# Mutations in a minibinder against a putative anti-sigma regulatory factor

The target is a putative anti-sigma regulatory factor (serine/threonine protein kinase) from Caldicellulosiruptor.

Target sequence: MDQIMLTIPPKAEYIMVVRLTLSGIAARAGFDFETIEDLKMAISEVFNLFEIEKLKREVFLEFNVTDAYLDIKIFVPDGEMVDNEFAKMILQTLIDEAEFERTEEGHRVKIKKFHRGV

Starting binder sequence: SKEEKLKELREEFKELIRAQWRLYDKEMAELRELKKKAKKAGSKLVKIFEKKEKEAVKRHRKALYEFYLDYKKKEKEIKSQ

Co-folded model of the target and the binder:
């Protein structure tokens, strides 16, 4: 399993950096173009839910790559999430699993895509 | 069968979501280019493009939500057969 960690300032301009990083990781892992596009849409959906420009603290991402899947764990230490059930349905349409957890430390989101053909 | 109808509904919904995201991404890319040019020129139009970006996000979220509501309605109808 390969793990890549990314920390971004809470500024919308860095969402593009996240999308580019995700594209590179997913392409290297062997995901096809259509799946990579779905993943980019999904990660952007997660950031839209938190209104990133209102956040005060950095956002932490962890990309985990295995032969079976790619998952992305996102930790948003402050802010509020809008409409979990709607967002979860949209994400589950684009990718295979989406999980949302609120803790005292912040919000944790996990999105996962299984590798096609395994 | 119910399973086949639900599968077809889910695929249709997925394509609507993908299409909406593609339209949104295209609009945002265009606004970002206009904003970049306005910044280079020292133009006050930057604020207008920033406002248009916020409006595009709201329209995008509303469109996705309306697709979601329509999906849920159709899903319920199929499950009640």

All structures and binding effects described here are computed, not measured.

## Trial 1: Y71F

Binder Y71, on helix 2, rests against target M89. The predicted binding outlook for Y71F is neutral, so the starting design remains the baseline. F71 keeps the contact, suggesting that the hydroxyl adds little.

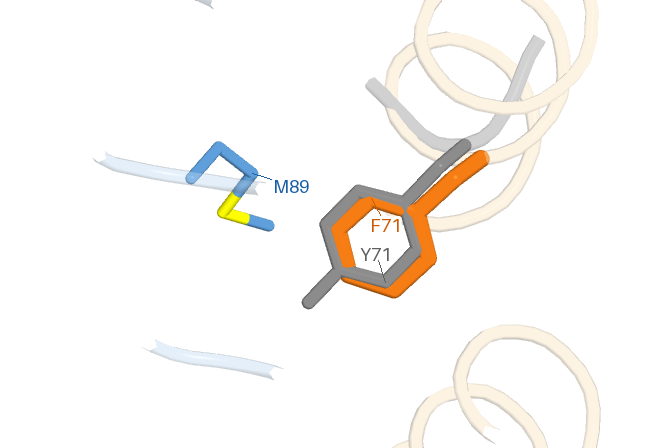
Y71F beside target M89, with the old side chain in gray, the new one in orange and target residues in blue. The close-ups each come from a single predicted structure, whose polar contacts are dashed; the text follows the consensus of the predictions, so the two can differ.

## Trial 2: D25E + Y68F

Binder D25, on helix 1, forms a salt bridge with target R19, while Y68, on helix 2, contacts target F86 and M89. Relative to the baseline, the pair is predicted to bind worse and is dropped. Both keep their partners, and F68 adds target E85. Elsewhere, salt bridges rearrange and binder I17 loses target L94, but neither mutation can be singled out.

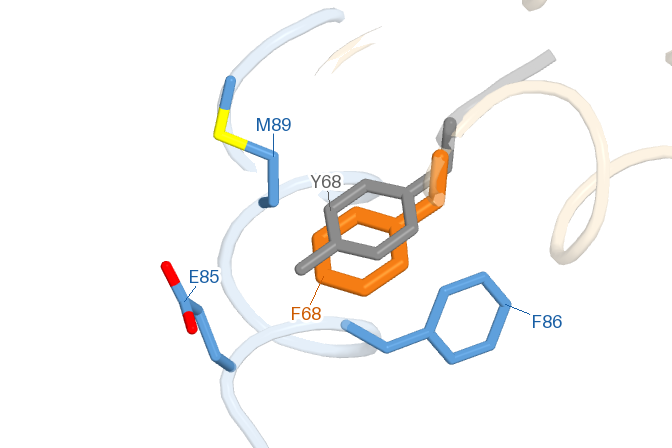
Y68F with target E85, F86 and M89.

## Trial 3: R61M

Binder R61, on helix 2, pairs with target E45 and leans on F86. Under R61M, modelled binding improves, and this becomes the baseline. M61 lies against target E45, N48, L49 and F86, while binder H60 gains a hydrogen bond to E45 and K72 a salt bridge to target E85. A flexible nonpolar chain probably suits the L49/F86 patch better than a charge, although binder K14 loses target D38 and T93.

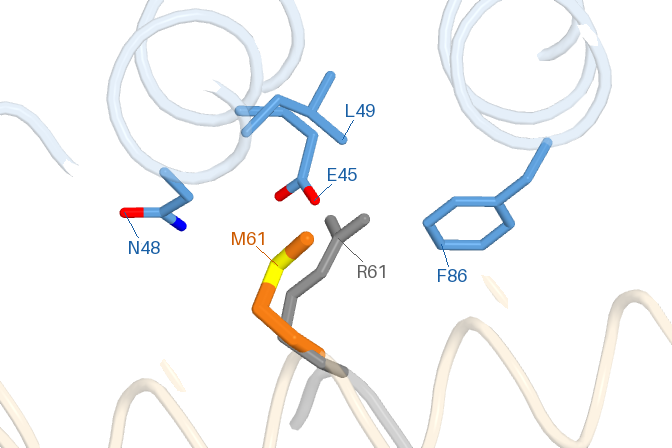
R61M with target E45, N48, L49 and F86.

## Trial 4: D25Q + Y65F

Binder D25 bridges to target R19, and Y65, on helix 2, contacts target F86. The predicted outlook for this pair is strongly negative, and it is discarded. Q25 only grazes R19, F65 keeps F86, and binder F13 and I17 lose target M89 and I90, respectively. Losing the charge pair may contribute, but so may removing the hydroxyl.

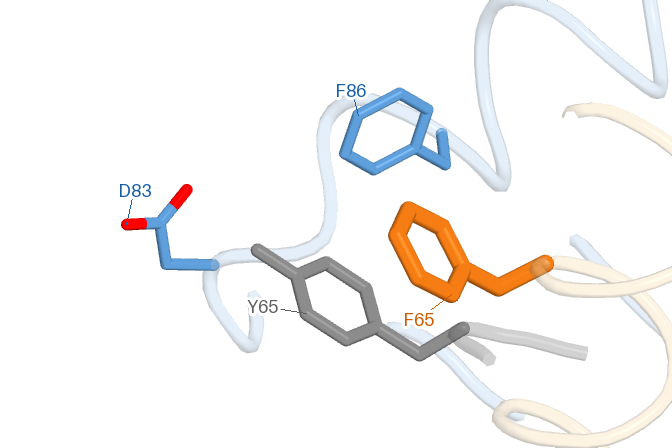
Y65F with target D83 and F86.

## Trial 5: F13L + M28I + V57L + Y71F

On binder helix 1, F13 contacts target M89 and T93, and M28 has no steady partner. On helix 2, V57 grazes target N48 and Y71 meets M89. The combination is expected to bind better than the baseline and replaces it.

L13 and F71 keep their partners, I28 stays unengaged, and L57 settles against N48. Binder K14 regains target D38 and T93, while M61 loses target E45 and N48. Leucine's longer reach at 57 may help, but only Y71F has been tested alone, with a neutral result.

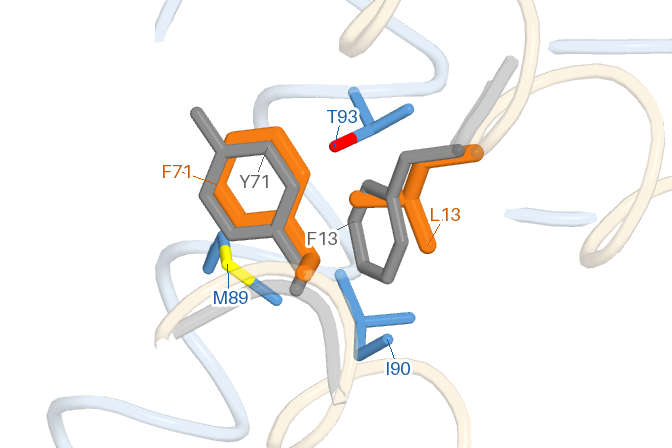
F13L and Y71F with target M89, I90 and T93.

## Trial 6: K72A

Binder K72, on helix 2, only brushes target M89. Under K72A, computed binding is far worse, and the baseline stands. A72 has no lasting contact, and binder W21 loses target R19. These small changes hardly explain the drop, though the lysine's charge may matter near target E85, its partner in earlier models.

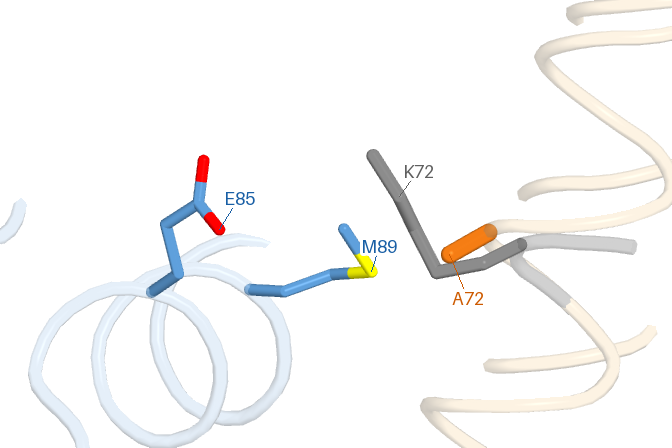
K72A with target E85 and M89.

## Trial 7: W21T + L23K

On binder helix 1, W21 covers target R19, M41, S44 and E45, while L23 has no steady partner. The predicted outlook is negative, so neither mutation is kept. T21 touches M41 and hydrogen-bonds to E45, K23 stays unengaged, and binder K14 loses its bridge to target D38. That loss may matter, but the two mutations cannot be separated.

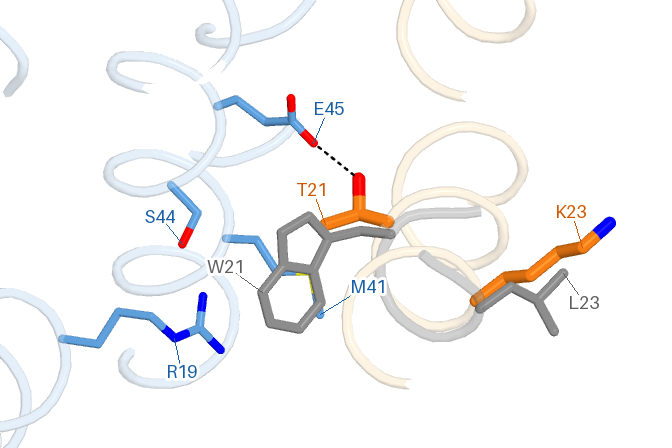
W21T and L23K with target R19, M41, S44 and E45.

## Trial 8: L13M + I17N + R18F + K72E

Binder L13 contacts target M89 and T93, and I17 sits against I90, T93 and L94. Binder R18 bridges to target E34 and D38 and touches M41, while K72 grazes M89. The variant is predicted to bind far worse than the baseline and is dropped. No reliable pose emerges. Plausible causes include a polar group on a hydrophobic patch, lost salt bridges and the charge reversal at 72.

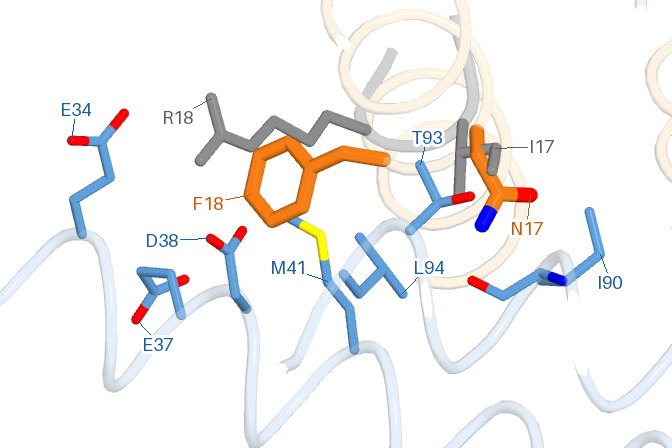
R18F and I17N, laid onto the earlier design's pose, near target E34, D38, M41, I90, T93 and L94.

## Trial 9: R10Q + Y24H + Y65D + K72S

Binder R10 and K72 lightly touch target T93 and M89, respectively; Y24 contacts target N48, and Y65 meets F86. Under these mutations, modelled binding is far worse, and none is retained. The binder cannot be placed with confidence. Aspartate probably suits F86 poorly, but replacing K72 was costly even alone.

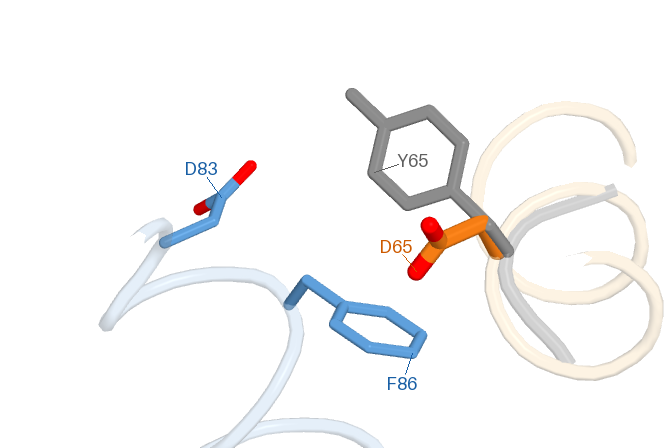
Y65D, laid onto the earlier design's pose, with target D83 and F86.

## Trial 10: K36N

Binder K36, on helix 1, makes no steady target contact. The predicted outlook for K36N is neutral, and the baseline is unchanged. N36 is equally detached, which probably explains the tolerance.

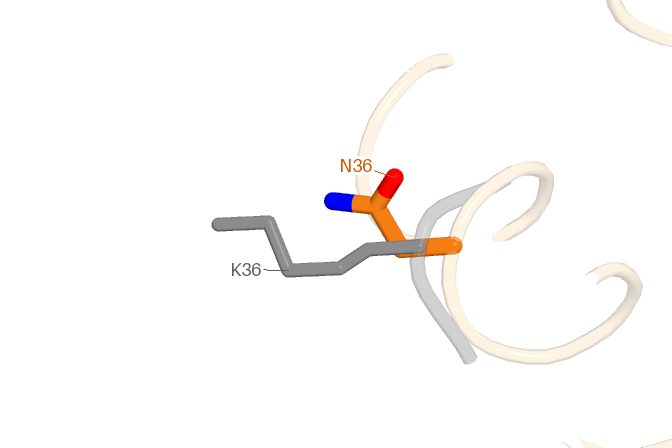
K36N, with no target residue close enough to draw.

## Trial 11: E11A + W21S

On binder helix 1, E11 has no steady partner, and W21 spans target R19, M41, S44 and E45. The pair is expected to bind better than the baseline and takes its place.

A11 stays unengaged, while S21 touches M41 and hydrogen-bonds to E45. The large ring is evidently dispensable in this model. Yet T21 made the same contacts in a poorer variant, so the hydrogen bond alone cannot explain the gain. E11A may contribute by favoring the helix or removing charge near an acidic target surface.

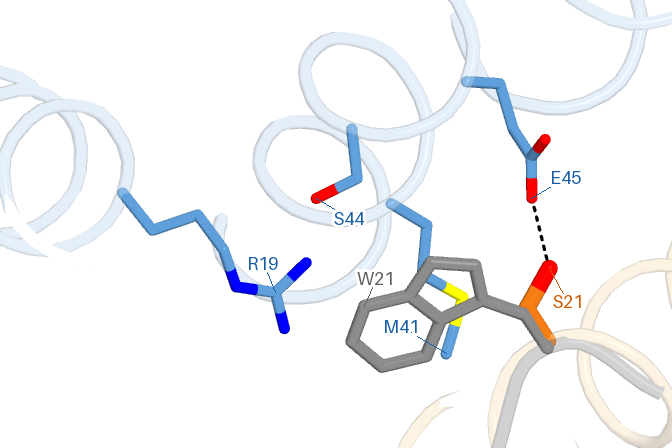
W21S with target R19, M41, S44 and E45.

## Trial 12: E8A + L45E

Binder E8, on helix 1, and binder L45, on helix 2, lack steady target contacts. Under this pair, computed binding is essentially unaffected, and the baseline stays. Neither replacement engages the target.

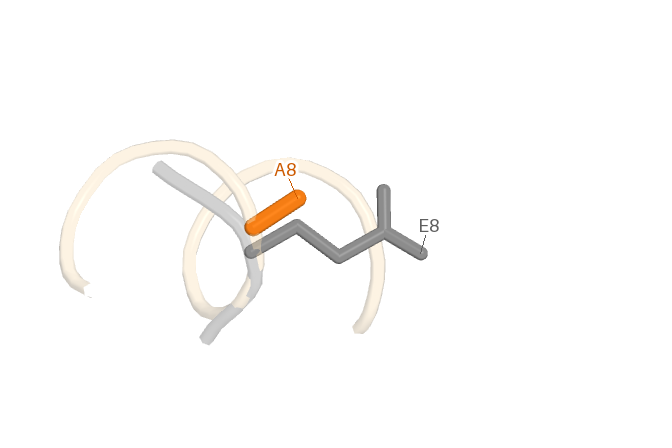
E8A, with no target residue within drawing range.

## Trial 13: L45E

This trial changes only binder L45, which lies off the interface. Its predicted outlook is neutral, and it is not kept. The glutamate finds no partner, and the result suggests that the previous pair hid no opposing effects.

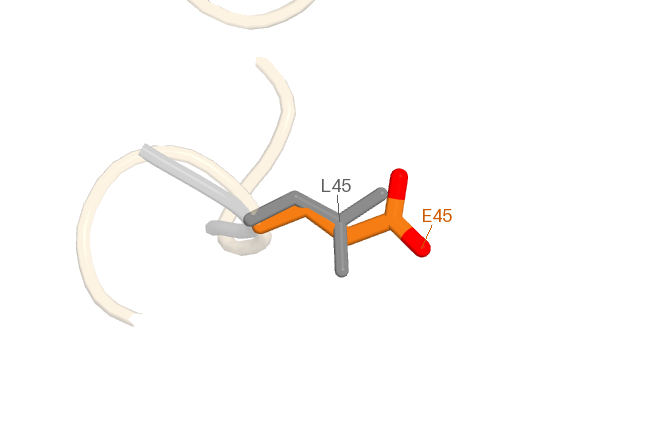
Binder L45E, with no target residue near enough to show.

## Trial 14: S21L + R22N + L64F + K72P

Binder S21 hydrogen-bonds to target E45 and, like R22, touches M41. Binder L64 contacts target F86 and I90, and K72 grazes M89. The variant is predicted to bind far worse than the baseline and is discarded.

The pose shifts. L21 loses the hydrogen bond but reaches target I90 and L94, N22 scarcely meets M41, F64 keeps its partners, and P72 has none. Binder L13 loses target M89 and T93, I17 loses I90, and binder E15 and D25 approach like charges on target E34 and E45. Proline may also distort helix 2.

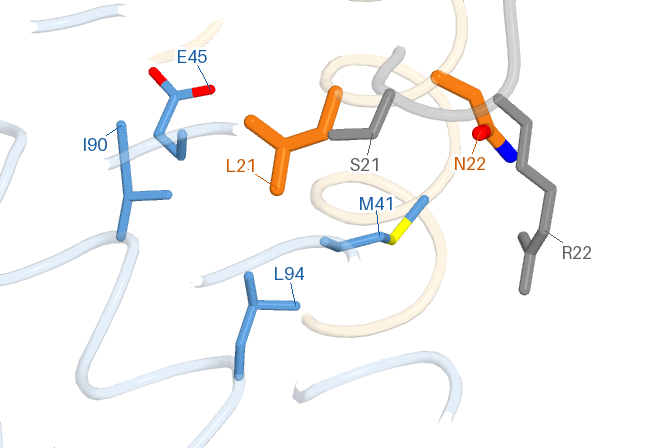
S21L and R22N with target M41, E45, I90 and L94.

## Trial 15: S21D + Y24F + L64I + F71D

Binder S21 engages target M41 and E45, Y24 brushes N48, L64 contacts F86 and I90, and F71 meets M89. Under these mutations, modelled binding is far worse, so the baseline holds. No dependable pose is found. D21 could repel target E45, and D71 would put a charge against nonpolar M89, though neither is tested alone.

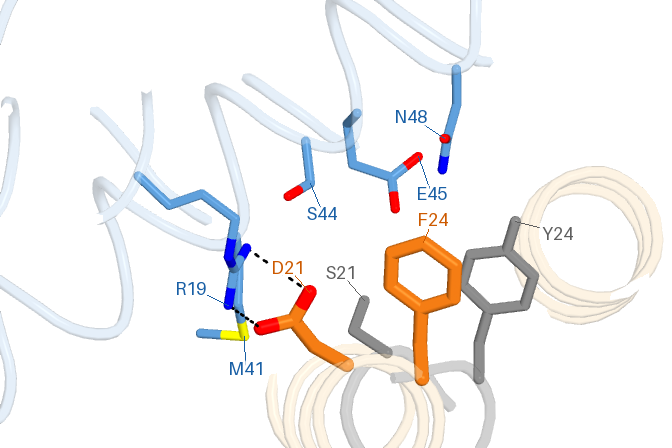
S21D and Y24F with target R19, M41, S44, E45 and N48.

## Trial 16: I48V

Binder I48, on helix 2, has no lasting target contact. The predicted outlook for I48V is neutral, and it is not adopted. V48 also stays clear, so the lost carbon presumably matters little.

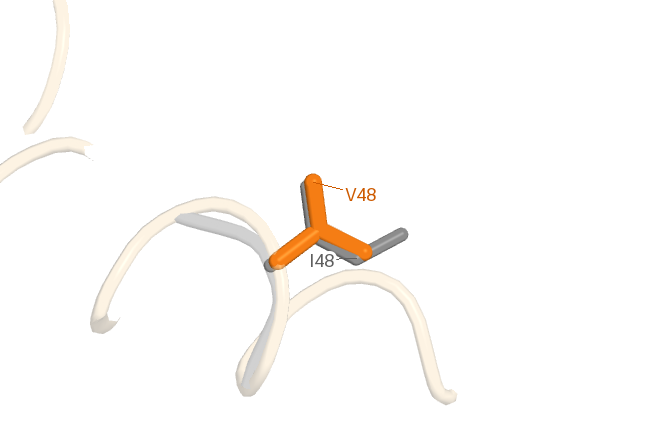
Binder I48V, with no target residue close enough to draw.

## Trial 17: R10K + R32S

On binder helix 1, R10 grazes target T93 and R32 rests on target A12. The pair is expected to bind about as well as the baseline, which is retained. K10 brushes target Q92 and T93, and S32 loses A12, suggesting that these contacts are peripheral.

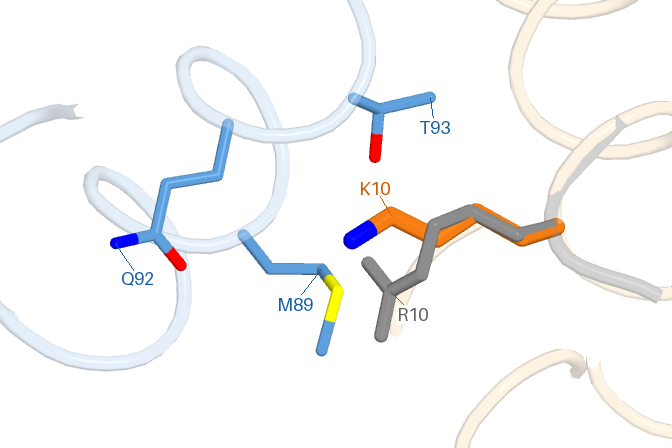
R10K with target M89, Q92 and T93.

## Trial 18: K14H + R18I + Y65A + Y68L

Binder K14 bridges to target D38 and touches T93, while R18 bridges to E34 and D38 and touches M41. Binder Y65 contacts target F86, and Y68 covers E85, F86 and M89. Under these mutations, computed binding is far worse, and they are dropped.

The binder adopts a different pose. H14 meets target E37, D38 and M41, hydrogen-bonding to D38; I18 keeps only M41, A65 has no partner, and L68 moves to T93. Losing salt bridges and aromatic packing together probably removes anchors from both helices.

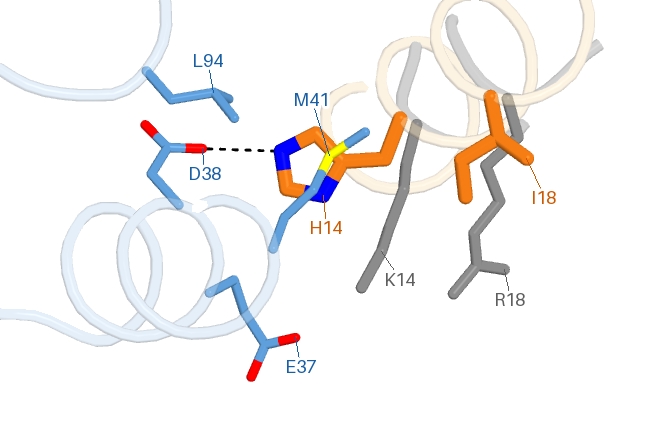
K14H and R18I, with the old binder laid onto the new pose, near target E37, D38, M41 and L94.

## Final design

The best design comes from trial 11 and carries E11A + F13L + W21S + M28I + V57L + R61M + Y71F. It is predicted to bind far better than the start, with a confidently modelled interface.

Final binder sequence: SKEEKLKELRAELKELIRAQSRLYDKEIAELRELKKKAKKAGSKLVKIFEKKEKEALKRHMKALYEFYLDFKKKEKEIKSQ

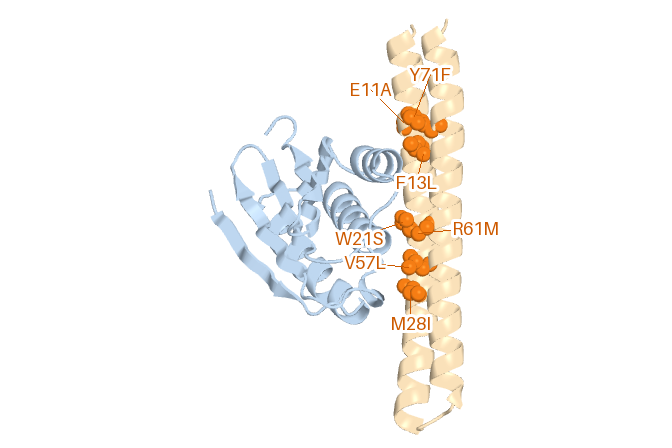
The final complex, with the target in pale blue, the binder in pale orange and side chains that differ from the start as orange spheres.

## What this target wants

The predictions favor nonpolar coverage of target L49, F86, M89, I90, T93 and L94. Binder L13, I17, M61, L64 and aromatic residues at 65, 68 and 71 provide it, with L57 against target N48. Methionine over arginine at 61 is the only gain traced to a single mutation.

Around this patch, they favor positive K14 facing target D38, R18 facing E34 and D38, and negative D25 facing R19. Binder S21 and H60 supply hydrogen bonds to target E45. K72 is worth keeping despite its slight contact, since every variant replacing it is predicted to bind far worse.

The predictions argue against polar or acidic residues on the hydrophobic patch, an acid facing target E45, and removal of the salt bridges, although this evidence comes from combined mutations. Binder positions 8, 36, 45 and 48 tolerate the changes tried but offer no predicted gain.